The target is a peptidase inhibitor family I36 protein from Streptomyces.

Target sequence: ALVAAALGLVMLQDAPSAEAAQGYERCPIGHACFFSERDGQGEMCGWYDDEEDWQKGIIVCDWGRDSAPRSAVNNGYQGDPLDDVQYYRGAAYEEPLGCLQSNEARNLSPVAVRSLKWLPDC

Starting binder sequence: GFEELEEEMREFYKYMFNEIVKLNLPPTIEQHEILHNKFKALKKLYKELEKVEDDDDEEEIEKIEKKIKKELKEMEETFEEVEEEIEKR

The two are predicted to dock like this:
């Protein structure tokens, strides 16, 4: 039983790309999401609209206060004319860091992010 | 008061975020636009409340709070309708 279980686990572990996709799949449609770990892992914060300050207002990213995001995905609604997202180090869209195109997912340099804005194009 | 209203708005957003994640099918583009416009309206009213609160105009604050509460109720009803339509599919 233990030998058979061990072999089964090895076979399941040979499909790692599905786990990375499932990490980003947590991001609801229409949102841009940022993760505390690489490859869509860890804690998640998601934004359906522009966010002037991750740490104030009606939508707050609690873990982002102490940790830089390490990955992100833009699951914005592709029919929306504003479907790219620019993210910033400072609040109020100060100090642009990067921009995620529609459907883009990638790992990020560990720099704090404080705001983001939806754009028609990066 | 303002703090209680702010908490109600945050709890509603958390509720919506968690419920969207649970949907078996995505909203249609039309449903997305409706919800997105409601969020934009709510954020605009919140900013208006912040500005008027600094002026300490109790009558104007009460008017804006009533608008916000109405908008939250409409957003909840709209989201419930979207959930129902998705469940039919």
């Amino acid at each position: 039983a233990l030998v058979a279980a061990a072999l089964g686990l090895v076979m399941l572990q040979d499909a790692p790309s599905a786990e990375a996709a499932q990490g980003y799949e947590r991001c609801p449609i229409g949102h841009a999401c940022f993760f505390s770990e690489r490859d869509g892992q860890g804690e998640m914060c998601g934004w359906y609209d522009d966010e002037e300050d991750w740490q104030k207002g009606i939508i707050v990213c609690d873990w982002g206060r102490d940790s830089a995001p390490r990955s992100a995905v833009n699951n914005g609604y592709q029919g929306d004319p504003l479907d790219d997202v620019q993210y910033y180090r400072g609040a109020a869209y100060e100090e642009p860091l990067g921009c995620l195109q529609s459907n883009e997912a990638r790992n990020l340099s560990p720099v704090a992010v404080r705001s983001l804005k939806w754009l028609p194009d990066c | 008061g303002f703090e209680e209203l702010e908490e109600e708005m945050r709890e509603f957003y958390k509720y919506m975020f968690n419920e969207i994640v649970k949907l078996n099918l995505p909203p249609t583009i039309e449903q997305h636009e409706i919800l997105h416009n409601k969020f934009k309206a709510l954020k605009k009213l919140y900013k208006e409340l912040e500005k008027v609160e600094d002026d300490d105009d109790e009558e104007e604050i009460e008017k804006i709070e009533k608008k916000i509460k109405k908008e939250l109720k409409e957003m909840e009803e709209t989201f419930e309708e979207v959930e129902e339509e998705i469940e039919k599919r």

Nothing here is measured in a lab: every structure and every effect is a computed prediction.

Problem: What does R10F+Y13K do in the binder's first helix?

Solution: It reduces predicted binding, so the starting design remains the running best. Binder Arg10 hydrogen-bonds to the target's Gly57 backbone and rests against Ile58, while Tyr13 bonds to the Gly46 backbone and touches Ile59. The mutant has no reliable placement. Phenylalanine cannot donate arginine's hydrogen bond, and lysine brings charge near a hydrophobic residue, so either could be responsible.

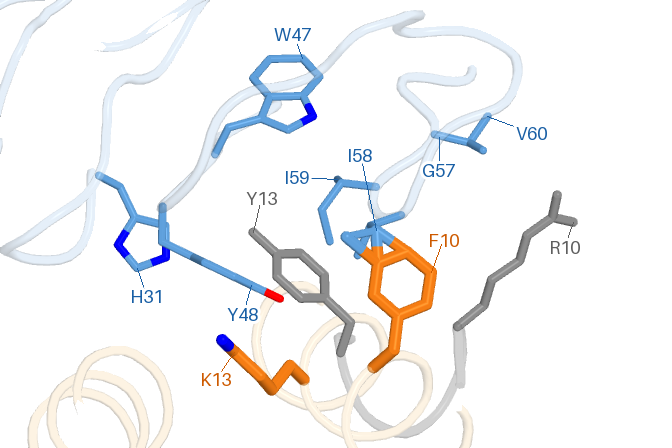
R10F+Y13K near target Gly57, Ile58 and Ile59, with old side chains gray, new ones orange and target residues blue. Throughout, dashed lines are the polar contacts of just the one model drawn; a bond that most other predictions lack is treated as absent in the text.

Problem: How does T28E, in the loop after that helix, fare?

Solution: It underperforms in silico. Binder Thr28 only grazes target Tyr77, yet the longer, negatively charged glutamate leaves the binding mode uncertain. So faint a contact does not explain the result.

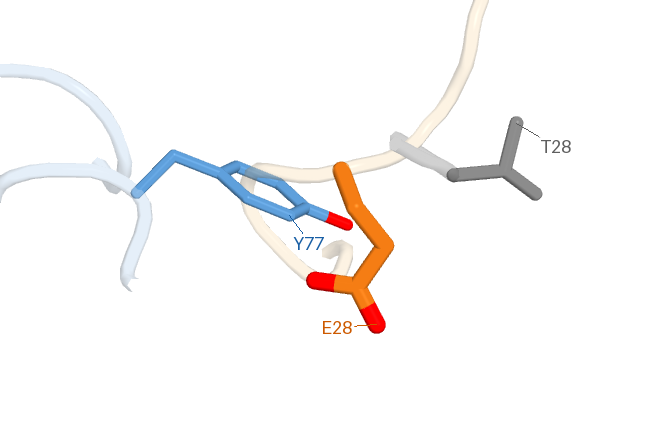
T28E beside target Tyr77, overlaid on the earlier pose.

Problem: What happens with P27I+F39L, in the loop and second helix?

Solution: The mutant is predicted to bind more weakly, with no dependable pose. Binder Pro27 makes a backbone hydrogen bond to target Tyr77, and Phe39 lies against Tyr48. Isoleucine may loosen the loop, or leucine may cover Tyr48 less well than an aromatic ring does.

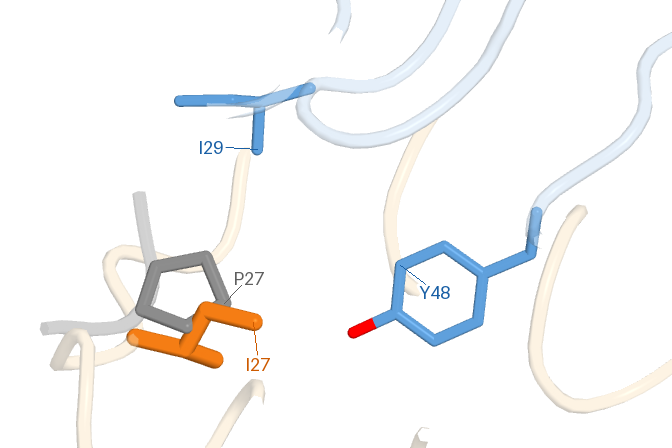
P27I with target Ile29 and Tyr48, overlaid on the earlier pose.

Problem: What is the effect of I20L in the first helix?

Solution: Predicted binding is reduced. Binder Ile20 sits against target Pro28, and the leucine mutant cannot be placed with confidence. The two side chains match in size and hydrophobicity but branch differently, which suggests that shape matters here.

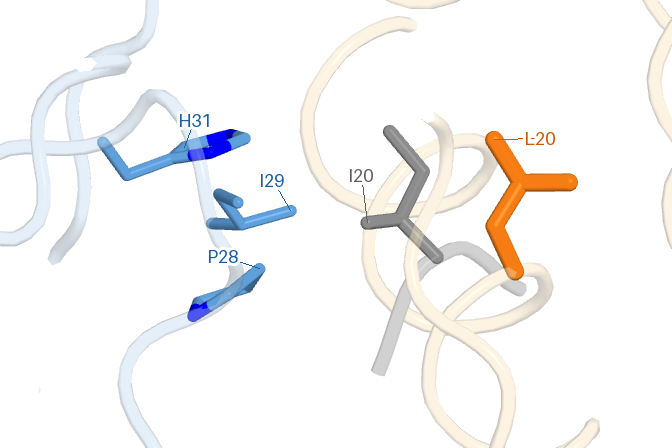
I20L near target Pro28, Ile29 and His31, overlaid on the earlier pose.

Problem: How does L35M in the second helix compare?

Solution: It is expected to hurt. Binder Leu35 merely brushes target Tyr48, and flexible methionine yields no trustworthy pose. The contacts offer no clear reason.

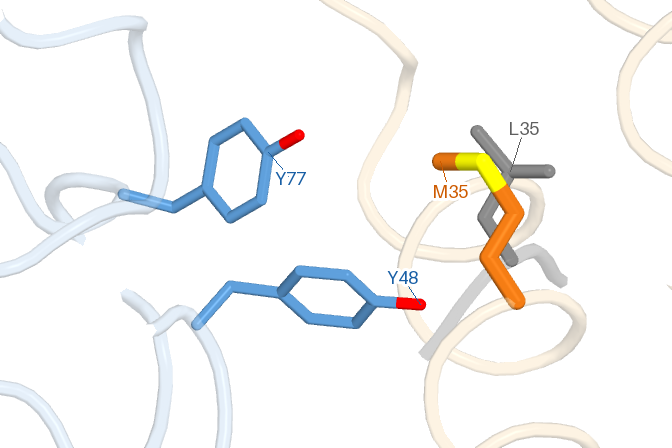
L35M near target Tyr48 and Tyr77.

Problem: What comes of R10Q+H32S, one substitution in each helix?

Solution: The pair underperforms in silico, and its placement is unresolved. Binder His32 hydrogen-bonds to target Tyr48 and Asp80 while touching Tyr48 and Tyr77. Serine is probably too small to span that site, but Arg10 changes too, so the loss cannot be assigned to either.

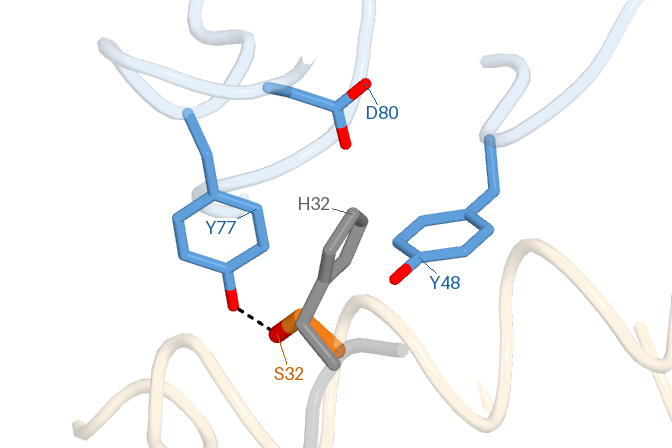
H32S near target Tyr48, Tyr77 and Asp80.

Problem: What does I29V+K40R do in the second helix?

Solution: It reduces predicted binding. Binder Ile29 meets target Tyr77 through packing and a backbone hydrogen bond, while Lys40 hardly reaches Asp49. Both substitutions keep their chemical character, so these contacts do not explain why the pose becomes uncertain.

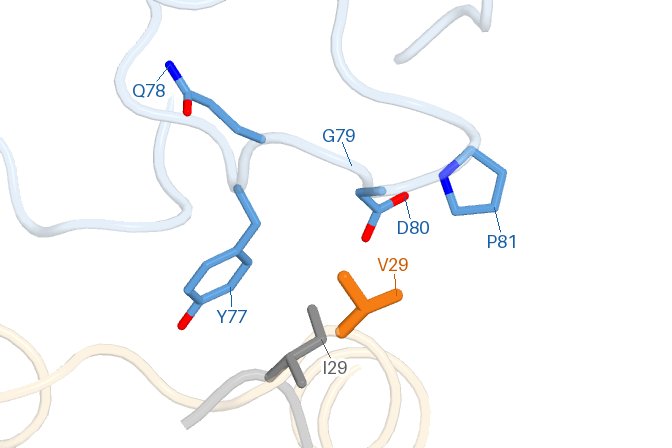
I29V near target Tyr77, Gly79 and Asp80.

Problem: How does R10Q behave alone?

Solution: This mutant is predicted to bind more weakly, again without a reliable pose. Glutamine can donate hydrogen bonds, but it is shorter than arginine and uncharged. It may be unable to reach the target's Gly57 backbone while lying along Ile58.

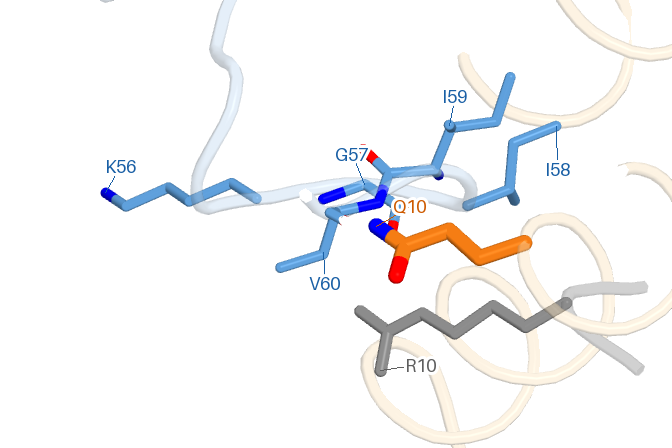
R10Q near target Gly57, Ile58 and Val60, overlaid on the earlier pose.

Problem: And R10Y at the same position?

Solution: Tyrosine is expected to hurt, and gives no settled placement. It offers length and a hydroxyl group, but its rigid ring presumably cannot follow arginine's path past target Ile58 to Gly57.

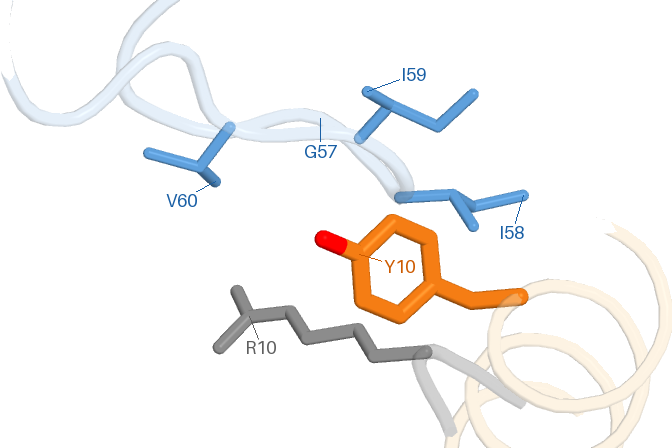
R10Y near target Gly57, Ile58 and Ile59.

Problem: What follows from T28A+Y46N, in the loop and second helix?

Solution: Predicted binding is reduced, and the pose is uncertain. Binder Tyr46 leans on target Ile58, which small, polar asparagine would cover poorly. Thr28 scarcely touches Tyr77, but changing it alone to glutamate also hurts, so its replacement may contribute.

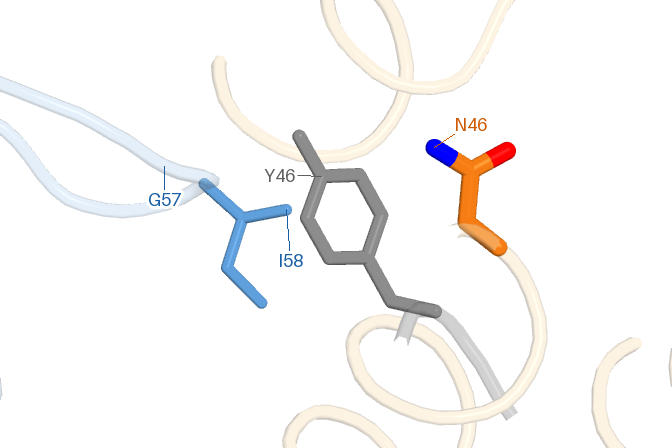
Y46N near target Gly57 and Ile58, overlaid on the earlier pose.

Problem: How does R10L+P26M, in the first helix and loop, fare?

Solution: It underperforms in silico, with no credible pose. Leucine could suit target Ile58, but its side chain cannot hydrogen-bond to Gly57. Binder Pro26 has only a glancing contact with target Ile29, though it may stiffen the loop. The result fits a preference for Arg10 without isolating it.

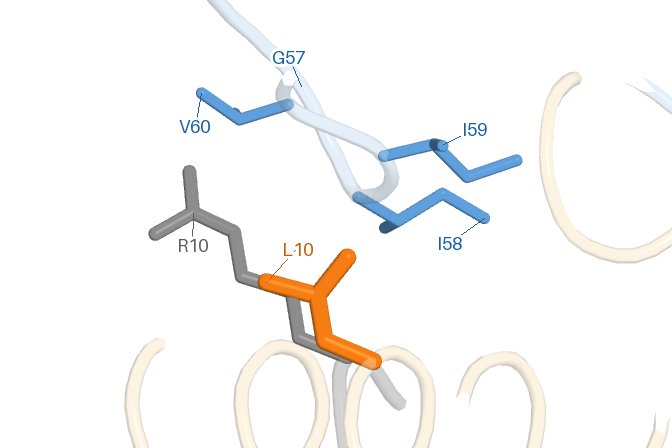
R10L near target Gly57, Ile58 and Val60, overlaid on the earlier pose.

Problem: What does I29L+H36Y do in the second helix?

Solution: Weaker binding is predicted, and the mutant has no firm placement. Binder His36 touches and hydrogen-bonds to target Asp49, where a larger tyrosine might not fit. Leucine also reshapes the side chain facing Tyr77, so the cause remains open.

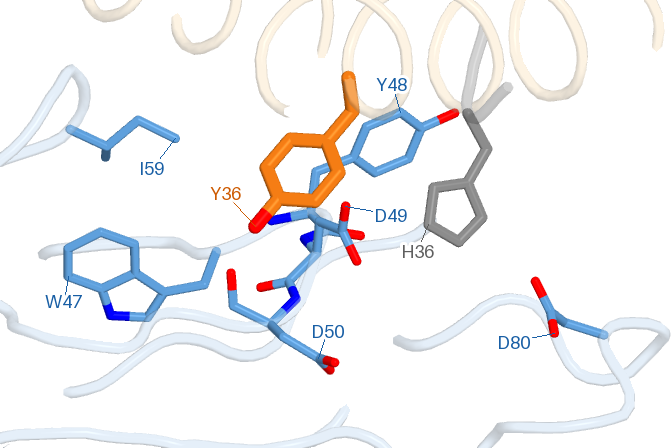
H36Y near target Tyr48, Asp49 and Asp50, overlaid on the earlier pose.

Problem: What is the effect of Y13N+F17H in the first helix?

Solution: The pair is expected to hurt, leaving the pose unresolved. Binder Phe17 nestles among target Pro28, His31, Met44 and Gly46, and Tyr13 lies against Ile59. Both replacements are smaller and more polar, probably a poor match for this largely nonpolar surface.

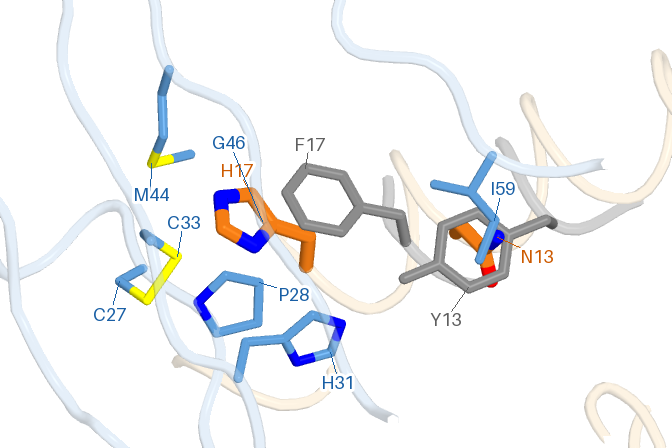
Y13N+F17H near target Pro28, His31, Met44, Gly46 and Ile59, overlaid on the earlier pose.

Problem: What comes of I29P+D55E in the second helix?

Solution: Predicted binding is improved, and this mutant becomes the running best. Binder Pro29 still rests against target Tyr77, although Ile29's backbone hydrogen bond is gone and His36 no longer packs against Asp49. Neither Asp55 nor Glu55 touches the target consistently. Proline is often well tolerated at the start of a helix and may steady this one, but the contacts do not explain the gain, and neither substitution is tested alone.

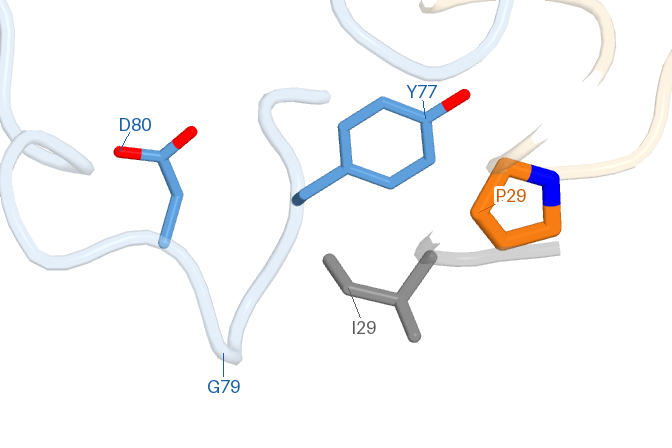
I29P near target Tyr77, Gly79 and Asp80.

Problem: How does Y13M in the first helix affect this new running best?

Solution: The mutant is predicted to bind far more tightly and is carried forward. Binder Met13 gives up tyrosine's hydrogen bond to the target's Gly46 backbone, but touches Ile58 as well as Ile59. Elsewhere, binder Val21 gains contact with Met44, and His36 and Lys40 settle against Asp49. A flexible, nonpolar side chain seems to suit the isoleucines and let both helices sit better. That would also fit the losses with lysine and asparagine here, though each comes with a second substitution.

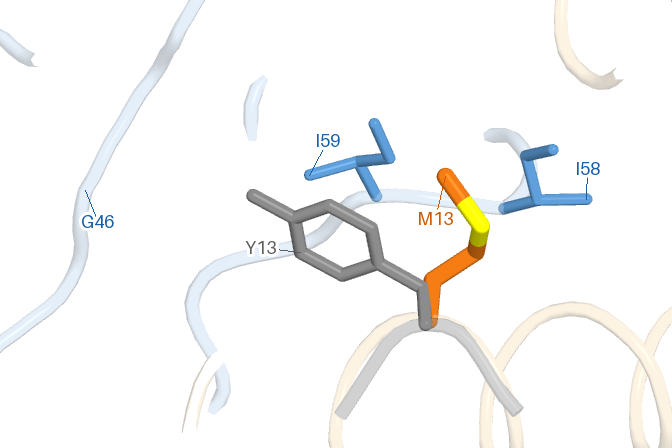
Y13M near target Gly46, Ile58 and Ile59.

Problem: What does H32M+E33R do in the second helix?

Solution: It outperforms the running best in silico and replaces it. Binder Met32 loses histidine's hydrogen bonds to target Tyr48 and the Ile29 backbone, keeps its packing against Ile29 and Tyr77, and adds His31. Where Glu33 only skims Tyr77, Arg33 lies against it, makes a backbone hydrogen bond to it and forms a salt bridge with Asp80. Binder His36 leaves Asp49 for Gly30, His31 and Tyr77, while Met13 loses touch with Ile58. Nonpolar packing and a positive charge facing Asp80 are both plausible sources of the gain, and their shares are unknown.

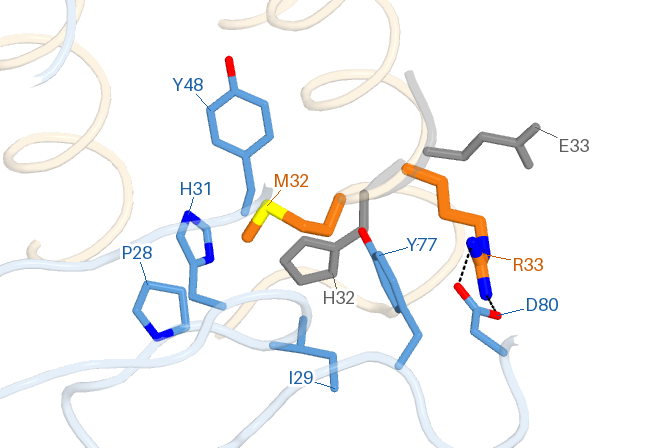
H32M+E33R near target Ile29, His31, Tyr48, Tyr77 and Asp80.

The best design overall carries Y13M+I29P+H32M+E33R+D55E. It has a confidently modelled interface and is predicted to bind far more tightly than the starting design.

Final binder sequence: GFEELEEEMREFMKYMFNEIVKLNLPPTPEQMRILHNKFKALKKLYKELEKVEDEDDEEEIEKIEKKIKKELKEMEETFEEVEEEIEKR

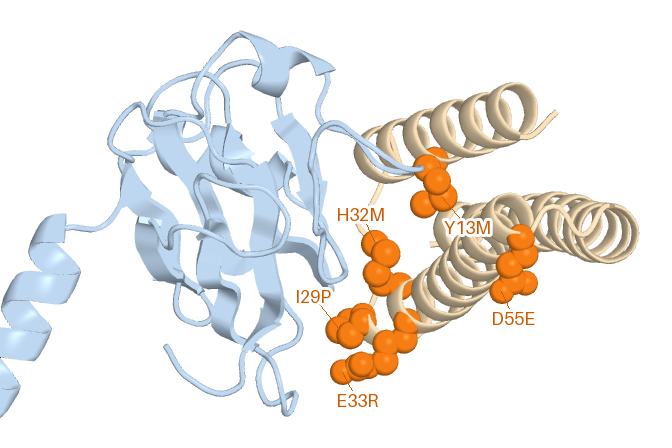
The final complex, with the target pale blue, the binder pale orange and side chains that differ from the start as orange spheres.

Against this target, the predictions favor two helices with nonpolar side chains at the center of the interface and charged partners around it. On the binder's first helix, Phe17, Ile20 and Val21 cover the target's Pro28 region, and flexible Met13 suits Ile59. Arg10 supplies a long hydrogen-bond donor for the Gly57 backbone and joins Met9, Leu42 and Tyr46 around Ile58.

On the second helix, Pro29, Met32, Arg33 and His36 gather around target Tyr77, while His36, Phe39 and Lys40 cover Tyr48. Positive side chains meet the target's acidic ones: binder Lys14 pairs with Asp62, Arg33 with Asp80, Lys43 with Asp49 and Lys47 with Glu52.

The predictions argue against replacing Arg10 with glutamine or tyrosine, and against glutamate at 28, leucine at 20 or methionine at 35. Less certainly, since the evidence comes from paired substitutions, they disfavor small polar residues at 13, 17, 32 and 46, lysine at 13, and replacing the loop prolines at 26 and 27.